User: The target is an HMA domain-containing protein from bacteria: MKPFISLLTSLLLFAVSPGWAGAPQVVEIEVTGMTCPFCVYGTEKKLNKLQGVESADVSLKNKRARIFMKQGKSADLKAIRKAIVDAGFTPGEVIFQPDGSAK
The starting nanobody, numbered sequentially along its chain, is: DVQLVESGGGVVQPGGSLRLSCVASGYSIKDAQNGWYRQAPGKEREKVAHISTSGLTLYADSAKGRFTISRDESKNTVYLQMNSLRPEDTAAYYCRAINFERRRQYWGQGTLVTVSS

Co-folded model of the target and the binder:
Amino acid sequence: MKPFISLLTSLLLFAVSPGWAGAPQVVEIEVTGMTCPFCVYGTEKKLNKLQGVESADVSLKNKRARIFMKQGKSADLKAIRKAIVDAGFTPGEVIFQPDGSAK
Amino acid sequence: DVQLVESGGGVVQPGGSLRLSCVASGYSIKDAQNGWYRQAPGKEREKVAHISTSGLTLYADSAKGRFTISRDESKNTVYLQMNSLRPEDTAAYYCRAINFERRRQYWGQGTLVTVSS
């Protein structure tokens, strides 16, 4: 029983969890304080370069940034807000959309 | 039902050009972020470019200065103009749409681009 069972169970421990990961997390955040006409481009570029971000979109008309995280990644709100500030905008209210969070 | 149909792939020599098209049906492309991804043999799929709902474009470093993403809302079509092609651009190219309101993403079937002398 002793050593051979341990060897067999080690094979089972190698099994990677199924890729049942839920829908990617989506974050929406208000963006106000339009201080630079080029800030939209800079904001979108900075957000798209953040770790774990799949894609980000900035709408001046709607005064919102929308950030789609890569599957299995959680949003870093501090980094998102900093990117908005560094680009010349003022981050406002955070609006989370349900993204099929893990149960 | 939503469909994305890519076309315009083919075989070209280094330095050549191709224009990829992605015709969307079942939704309006103005309501989505549209992008192009590629996957070379044995590599992970990577973003090449996207165009946001506001019309702003973003390019991967490997595509900057050579590729141009655009869209024509009247034809519900997204384009990738690829210039100065190199052998390392050889890949299957996929159109992607991310619809924020429906919380859905869509992929095309892919179109093959081969750059070889």

Expert: All structures and binding outcomes here are computed predictions, not measurements.

User: The first design changes Q to S at position 105 in CDR3, where contacts are unknown because the starting nanobody has no reliable pose. Which ranks higher, this or the start?

Expert: The variant is predicted to bind more strongly and becomes the incumbent. S105 rests against target F68, perhaps fitting beside the ring more easily than glutamine.

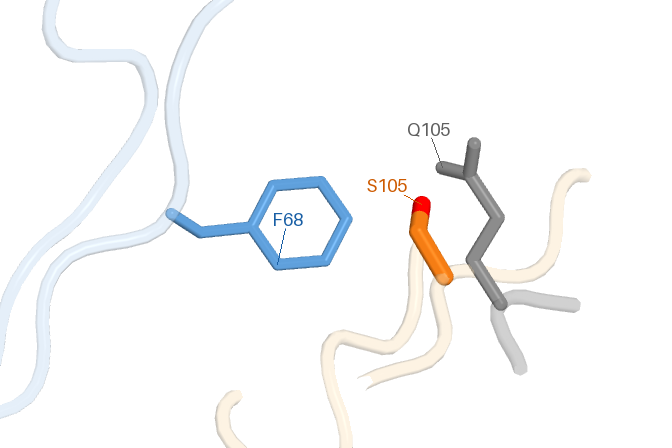
Q to S at position 105 beside target F68, with the old side chain gray, the new one orange and target residues blue. Dashes in these pictures mark polar contacts in a single prediction; some don't hold up in repeat predictions, and the text doesn't count them.

User: Binder R104 only grazes target F68. Does R to A at position 104 leave binding intact?

Expert: Yes, predicted binding is essentially untouched, and the incumbent stays. Alanine also grazes F68, so the long, charged side chain seems to add little.

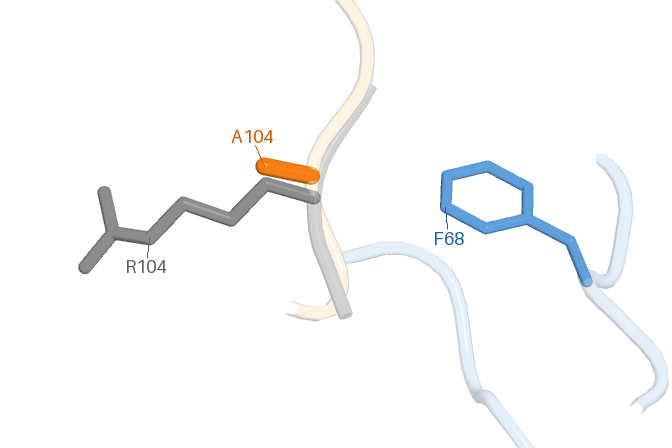
R to A at position 104, near target F68.

User: In CDR2, S52 brushes target E44, and L56 lies against target Y41 and E44. Would S to V at position 52 with L to F at position 56 bind better or worse?

Expert: Far worse, by prediction, with no dependable pose. Losing a hydroxyl near E44 or crowding that helix could be responsible, but the mutations cannot be separated.

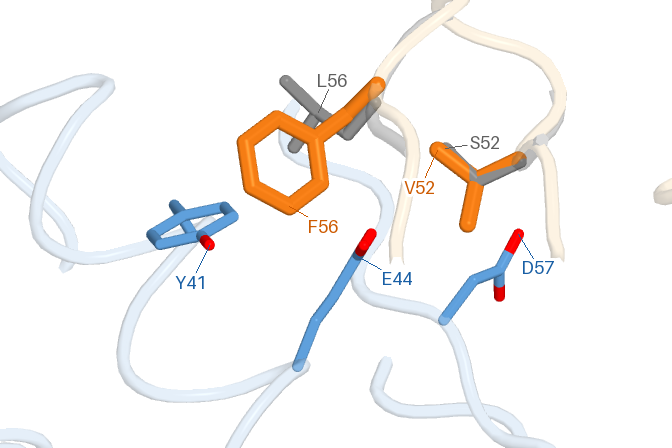
S to V at position 52 and L to F at position 56, overlaid on the earlier pose with target Y41, E44 and D57.

User: Binder F100 covers target S55, A56, D57, R66, I67 and F68. How does F to L at position 100 rank?

Expert: The incumbent is predicted to bind far more strongly, and the variant finds no convincing pose. Leucine is hydrophobic too, but probably cannot cover these strands as a flat ring does.

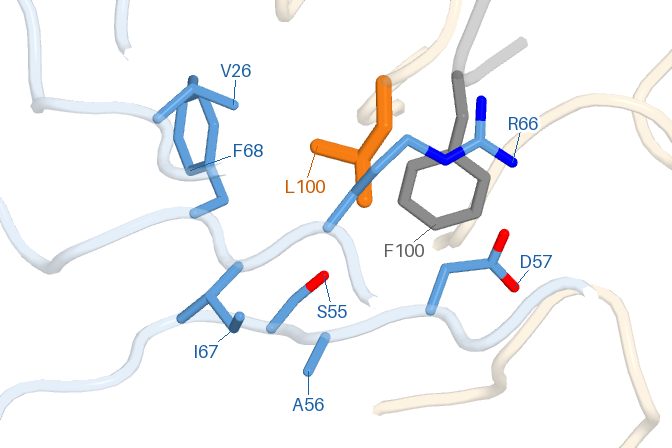
F to L at position 100, with target S55 to D57 and R66 to F68.

User: Binder I98 leans on target F68. Does binding survive I to V at position 98?

Expert: Predicted binding is impaired. Valine still meets F68 and binder L56 gains target V40, but binder F100 loses target I67. The shorter side chain may support the neighboring contacts less well.

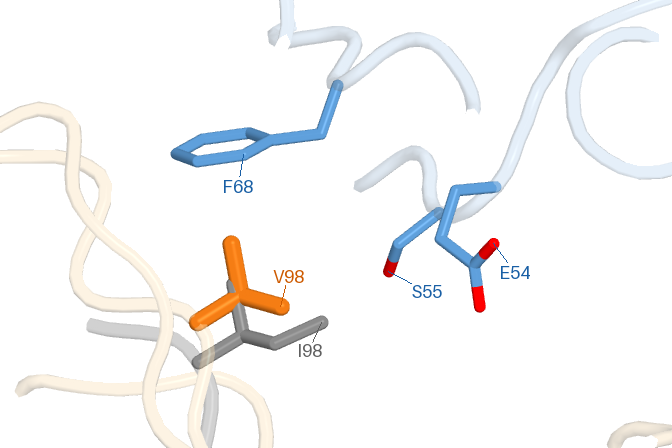
I to V at position 98, with target E54, S55 and F68.

User: Is F to N at position 100, replacing the ring on the target's strands, better or worse?

Expert: Far worse in the prediction, with no settled pose. A small polar amide likely cannot replace the ring's broad nonpolar surface.

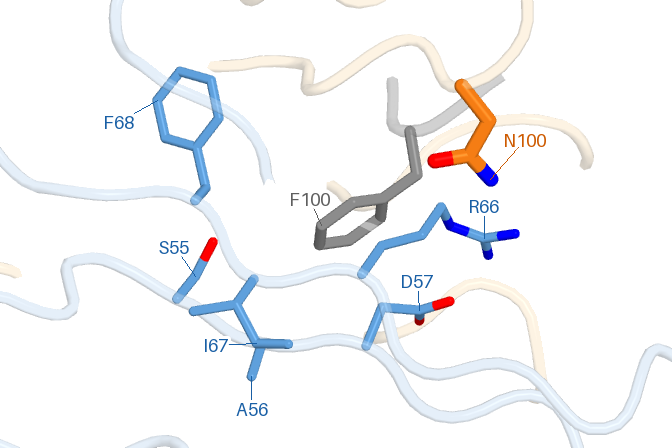
F to N at position 100, with target S55 to D57 and R66 to F68.

User: At that same site, how does F to W at position 100 compare with the incumbent?

Expert: The incumbent is predicted to bind more strongly. The pose shifts: tryptophan hydrogen-bonds to target D57 and, through backbone, R66, but leaves F68 for the region around S59 and N62. Binder Q33 loses its bond to target S55, and binder R103 nears the like-charged R66. The larger ring seems not to fit the original site.

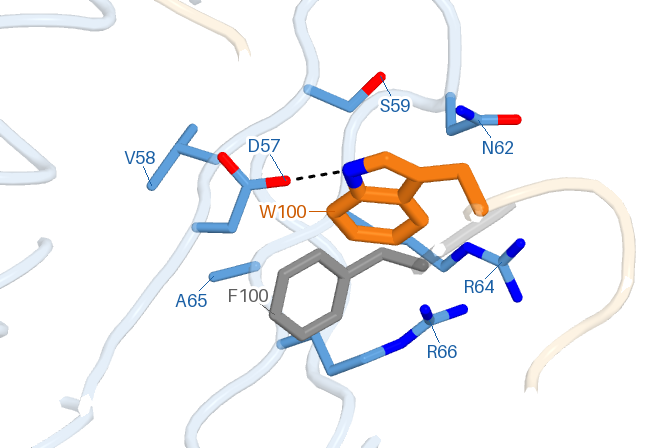
F to W at position 100, with the old binder overlaid on the new pose by target D57, S59, N62 and R66.

User: Does I to T at position 98, against target F68, preserve binding?

Expert: No, predicted binding weakens. Threonine still touches F68, but the pose shifts and rearranges hydrogen bonds, with binder T53 losing target D57. As with valine, reduced hydrophobic bulk is a plausible cause.

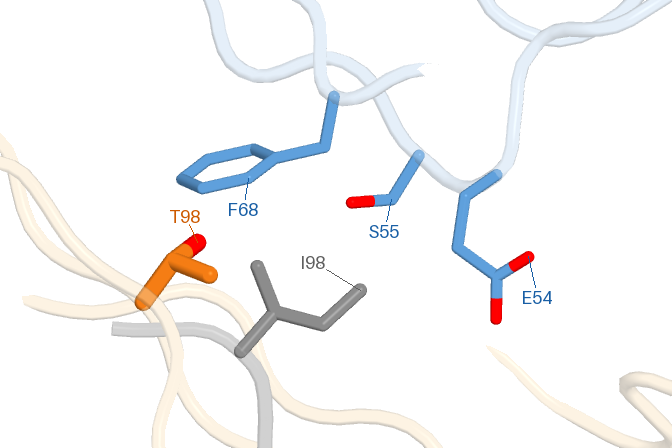
I to T at position 98, with target E54, S55 and F68.

User: In CDR1, Q33 hydrogen-bonds to target S55. Would Q to N at position 33 be better or worse?

Expert: Far better, by prediction, and it becomes the incumbent. Asparagine keeps S55 and adds a hydrogen bond to the backbone of target A56. Binder T53 and I98 settle against target D57 and S55, though binder R103 loses a salt bridge to target E28. The shorter amide probably lets the strand sit closer.

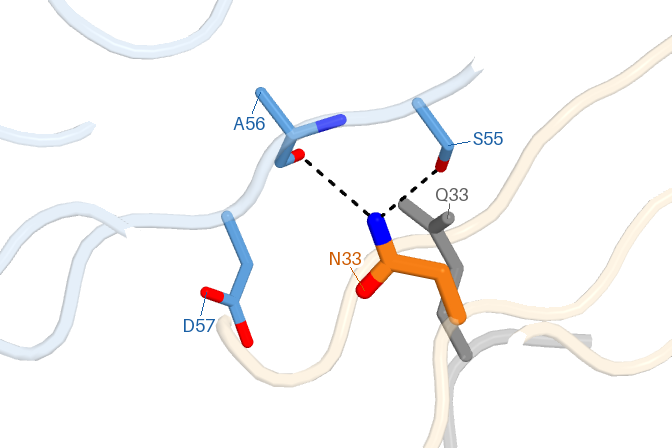
Q to N at position 33, with target S55, A56 and D57.

User: Binder S52 now hydrogen-bonds to target E44, and F100 still covers the strands. How does S to P at position 52 with F to R at position 100 rank?

Expert: The incumbent is predicted to be far stronger, and the variant has no reliable pose. Proline removes the hydroxyl, while arginine puts positive charge near target R66. Either could hurt.

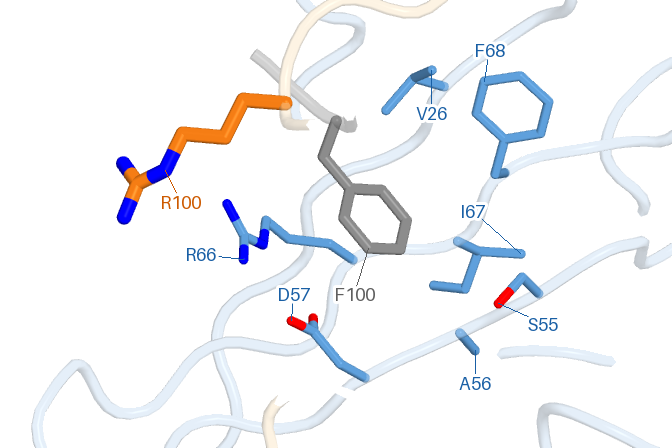
F to R at position 100, overlaid on the earlier pose with target D57, R66 and F68.

User: Binder R104 still just skims target F68. Does R to A at position 104 leave this incumbent's binding intact?

Expert: Yes, the prediction is about the same, so arginine stays. Alanine skims F68 too, and binder I98 loses target S55 at no evident cost.

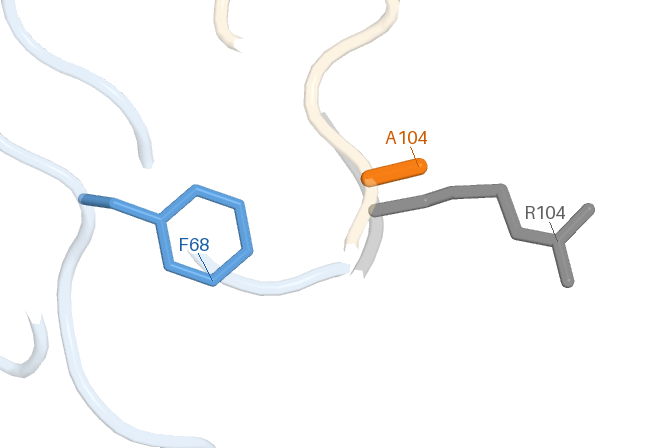
R to A at position 104, beside target F68.

User: Binder N34 has no steady target contact, while L58 lies against target K45 and N48. Is N to H at position 34 with L to E at position 58 better or worse?

Expert: Predicted binding is better, and both mutations enter the incumbent. E58 hydrogen-bonds to N48, while H34 makes no lasting contact. Binder H50 gains a bond to target S55, and binder L56 reaches K45. Glutamate may suit this polar, lysine-bearing helix, but neither mutation can take sole credit.

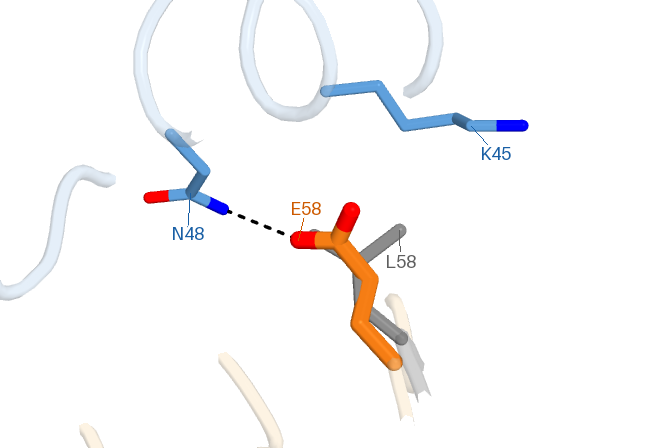
L to E at position 58, with target K45 and N48.

User: Binder T53 touches and hydrogen-bonds to target D57, and G55 brushes target Y41. Where does T to F at position 53 with G to E at position 55 rank?

Expert: Below the incumbent in predicted binding. F53 lies along target D57, V58 and S59 without the hydrogen bond, and E55 finds no steady partner. Binder N33 trades its bond to target A56 for one to D57, and binder E58 loses target N48. The disturbed polar network may explain the drop, whichever mutation causes it.

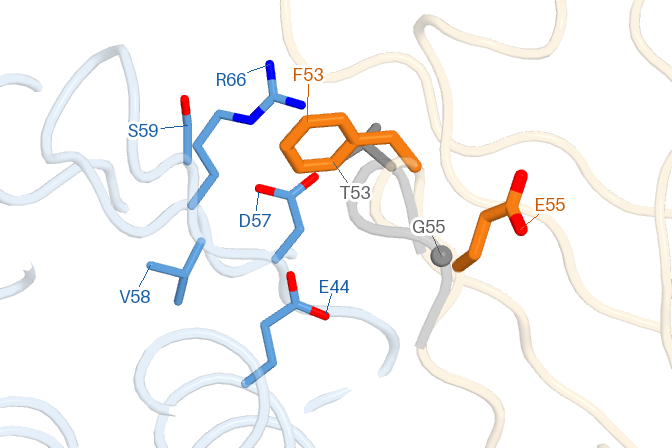
T to F at position 53 and G to E at position 55, with target E44, D57, V58 and S59.

User: Binder L56 rests on target Y41, E44 and K45. Does L to G at position 56 keep binding intact?

Expert: Yes, it is essentially unchanged in the prediction, and the incumbent stays. Glycine only brushes Y41 and E44, but binder E58 settles against target K45 and N48, perhaps compensating.

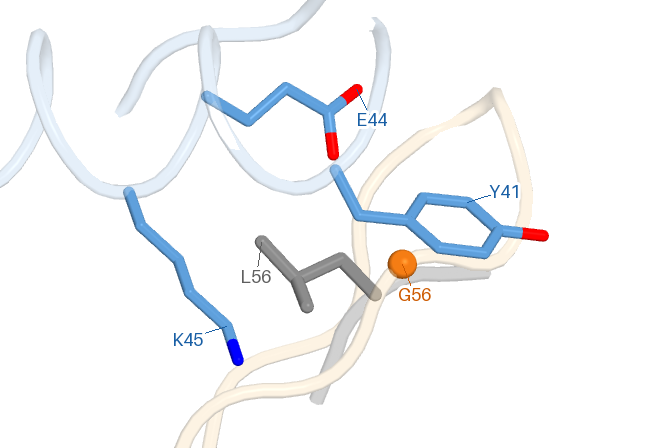
L to G at position 56, with target Y41, E44 and K45.

User: Would R to P at position 104, at the fringe of target F68, bind better or worse?

Expert: It is predicted to be far worse. Proline grazes target A23 instead, and binder E58, F100 and R103 lose target N48, A56 and V26, respectively. Since alanine is tolerated, proline's constrained backbone probably distorts CDR3.

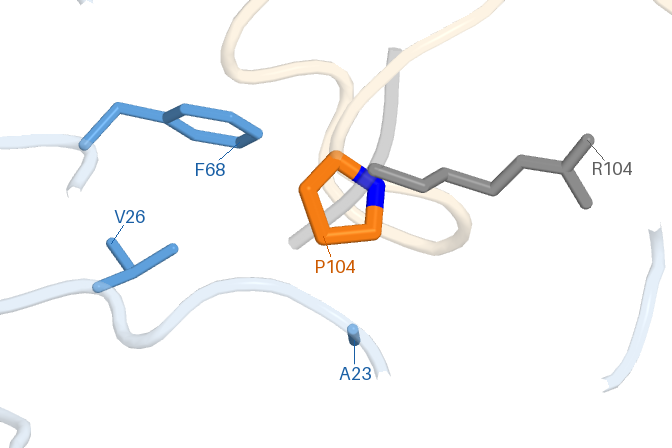
R to P at position 104, with target A23, V26 and F68.

User: Binder F100 spans the strands, and S105 touches target F68. How does F to Y at position 100 with S to F at position 105 rank?

Expert: The incumbent is predicted to bind far more strongly, and the variant has no trustworthy pose. Both mutations add bulk near F68, so crowding is plausible, though neither is isolated.

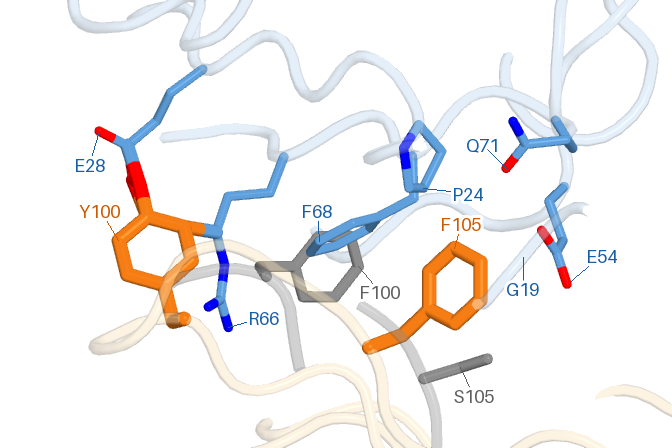
F to Y at position 100 and S to F at position 105, with target P24, E54, R66 and F68.

User: Binder N33 hydrogen-bonds to target S55 and the A56 backbone. Does N to T at position 33 leave binding intact?

Expert: No, predicted binding falls sharply. Threonine keeps only the S55 bond. Binder E58 and I98 lose target N48 and S55, despite a new salt bridge from binder E101 to target R66. Glutamine also lacks the A56 bond, suggesting that asparagine's exact reach matters.

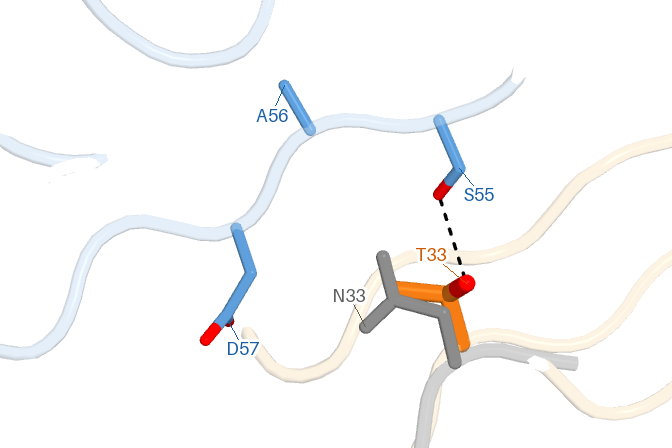
N to T at position 33, with target S55, A56 and D57.

User: Which design is best overall, and what does this target want?

Expert: The best carries S105, N33, H34 and E58, has a confidently modelled interface, and is predicted to bind far better than the start: DVQLVESGGGVVQPGGSLRLSCVASGYSIKDANHGWYRQAPGKEREKVAHISTSGLTEYADSAKGRFTISRDESKNTVYLQMNSLRPEDTAAYYCRAINFERRRSYWGQGTLVTVSS

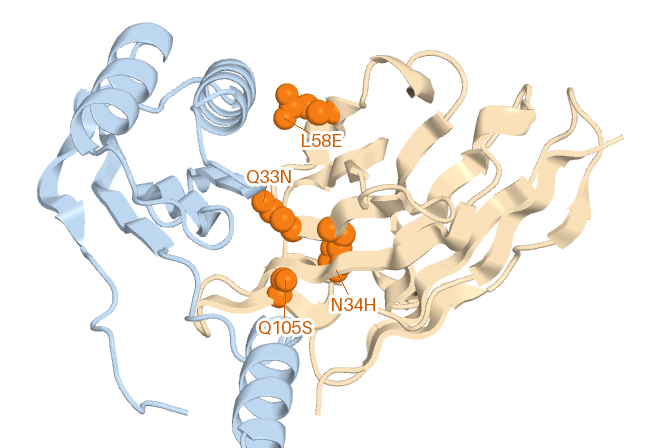
The final complex, with the target pale blue, the binder pale orange and changed side chains as orange spheres.

The predictions favor hydrophobic side chains on the target's strands around F68: phenylalanine at binder position 100 and isoleucine at 98, with a small serine nearby at 105. They also favor polar partners along the strand from target E54 to D57, notably asparagine at binder 33. Binder Y37, K47 and R96 engage E54, H50 bonds to S55, and T53 bonds to D57. On the target's helix, binder S52 and S54 bond to E44, and binder E58, introduced alongside H34, bonds to N48.

Binder positions 56 and 104 tolerate smaller side chains. The predictions argue against replacing F100, shrinking I98, using glutamine or threonine at 33, or putting proline at 104.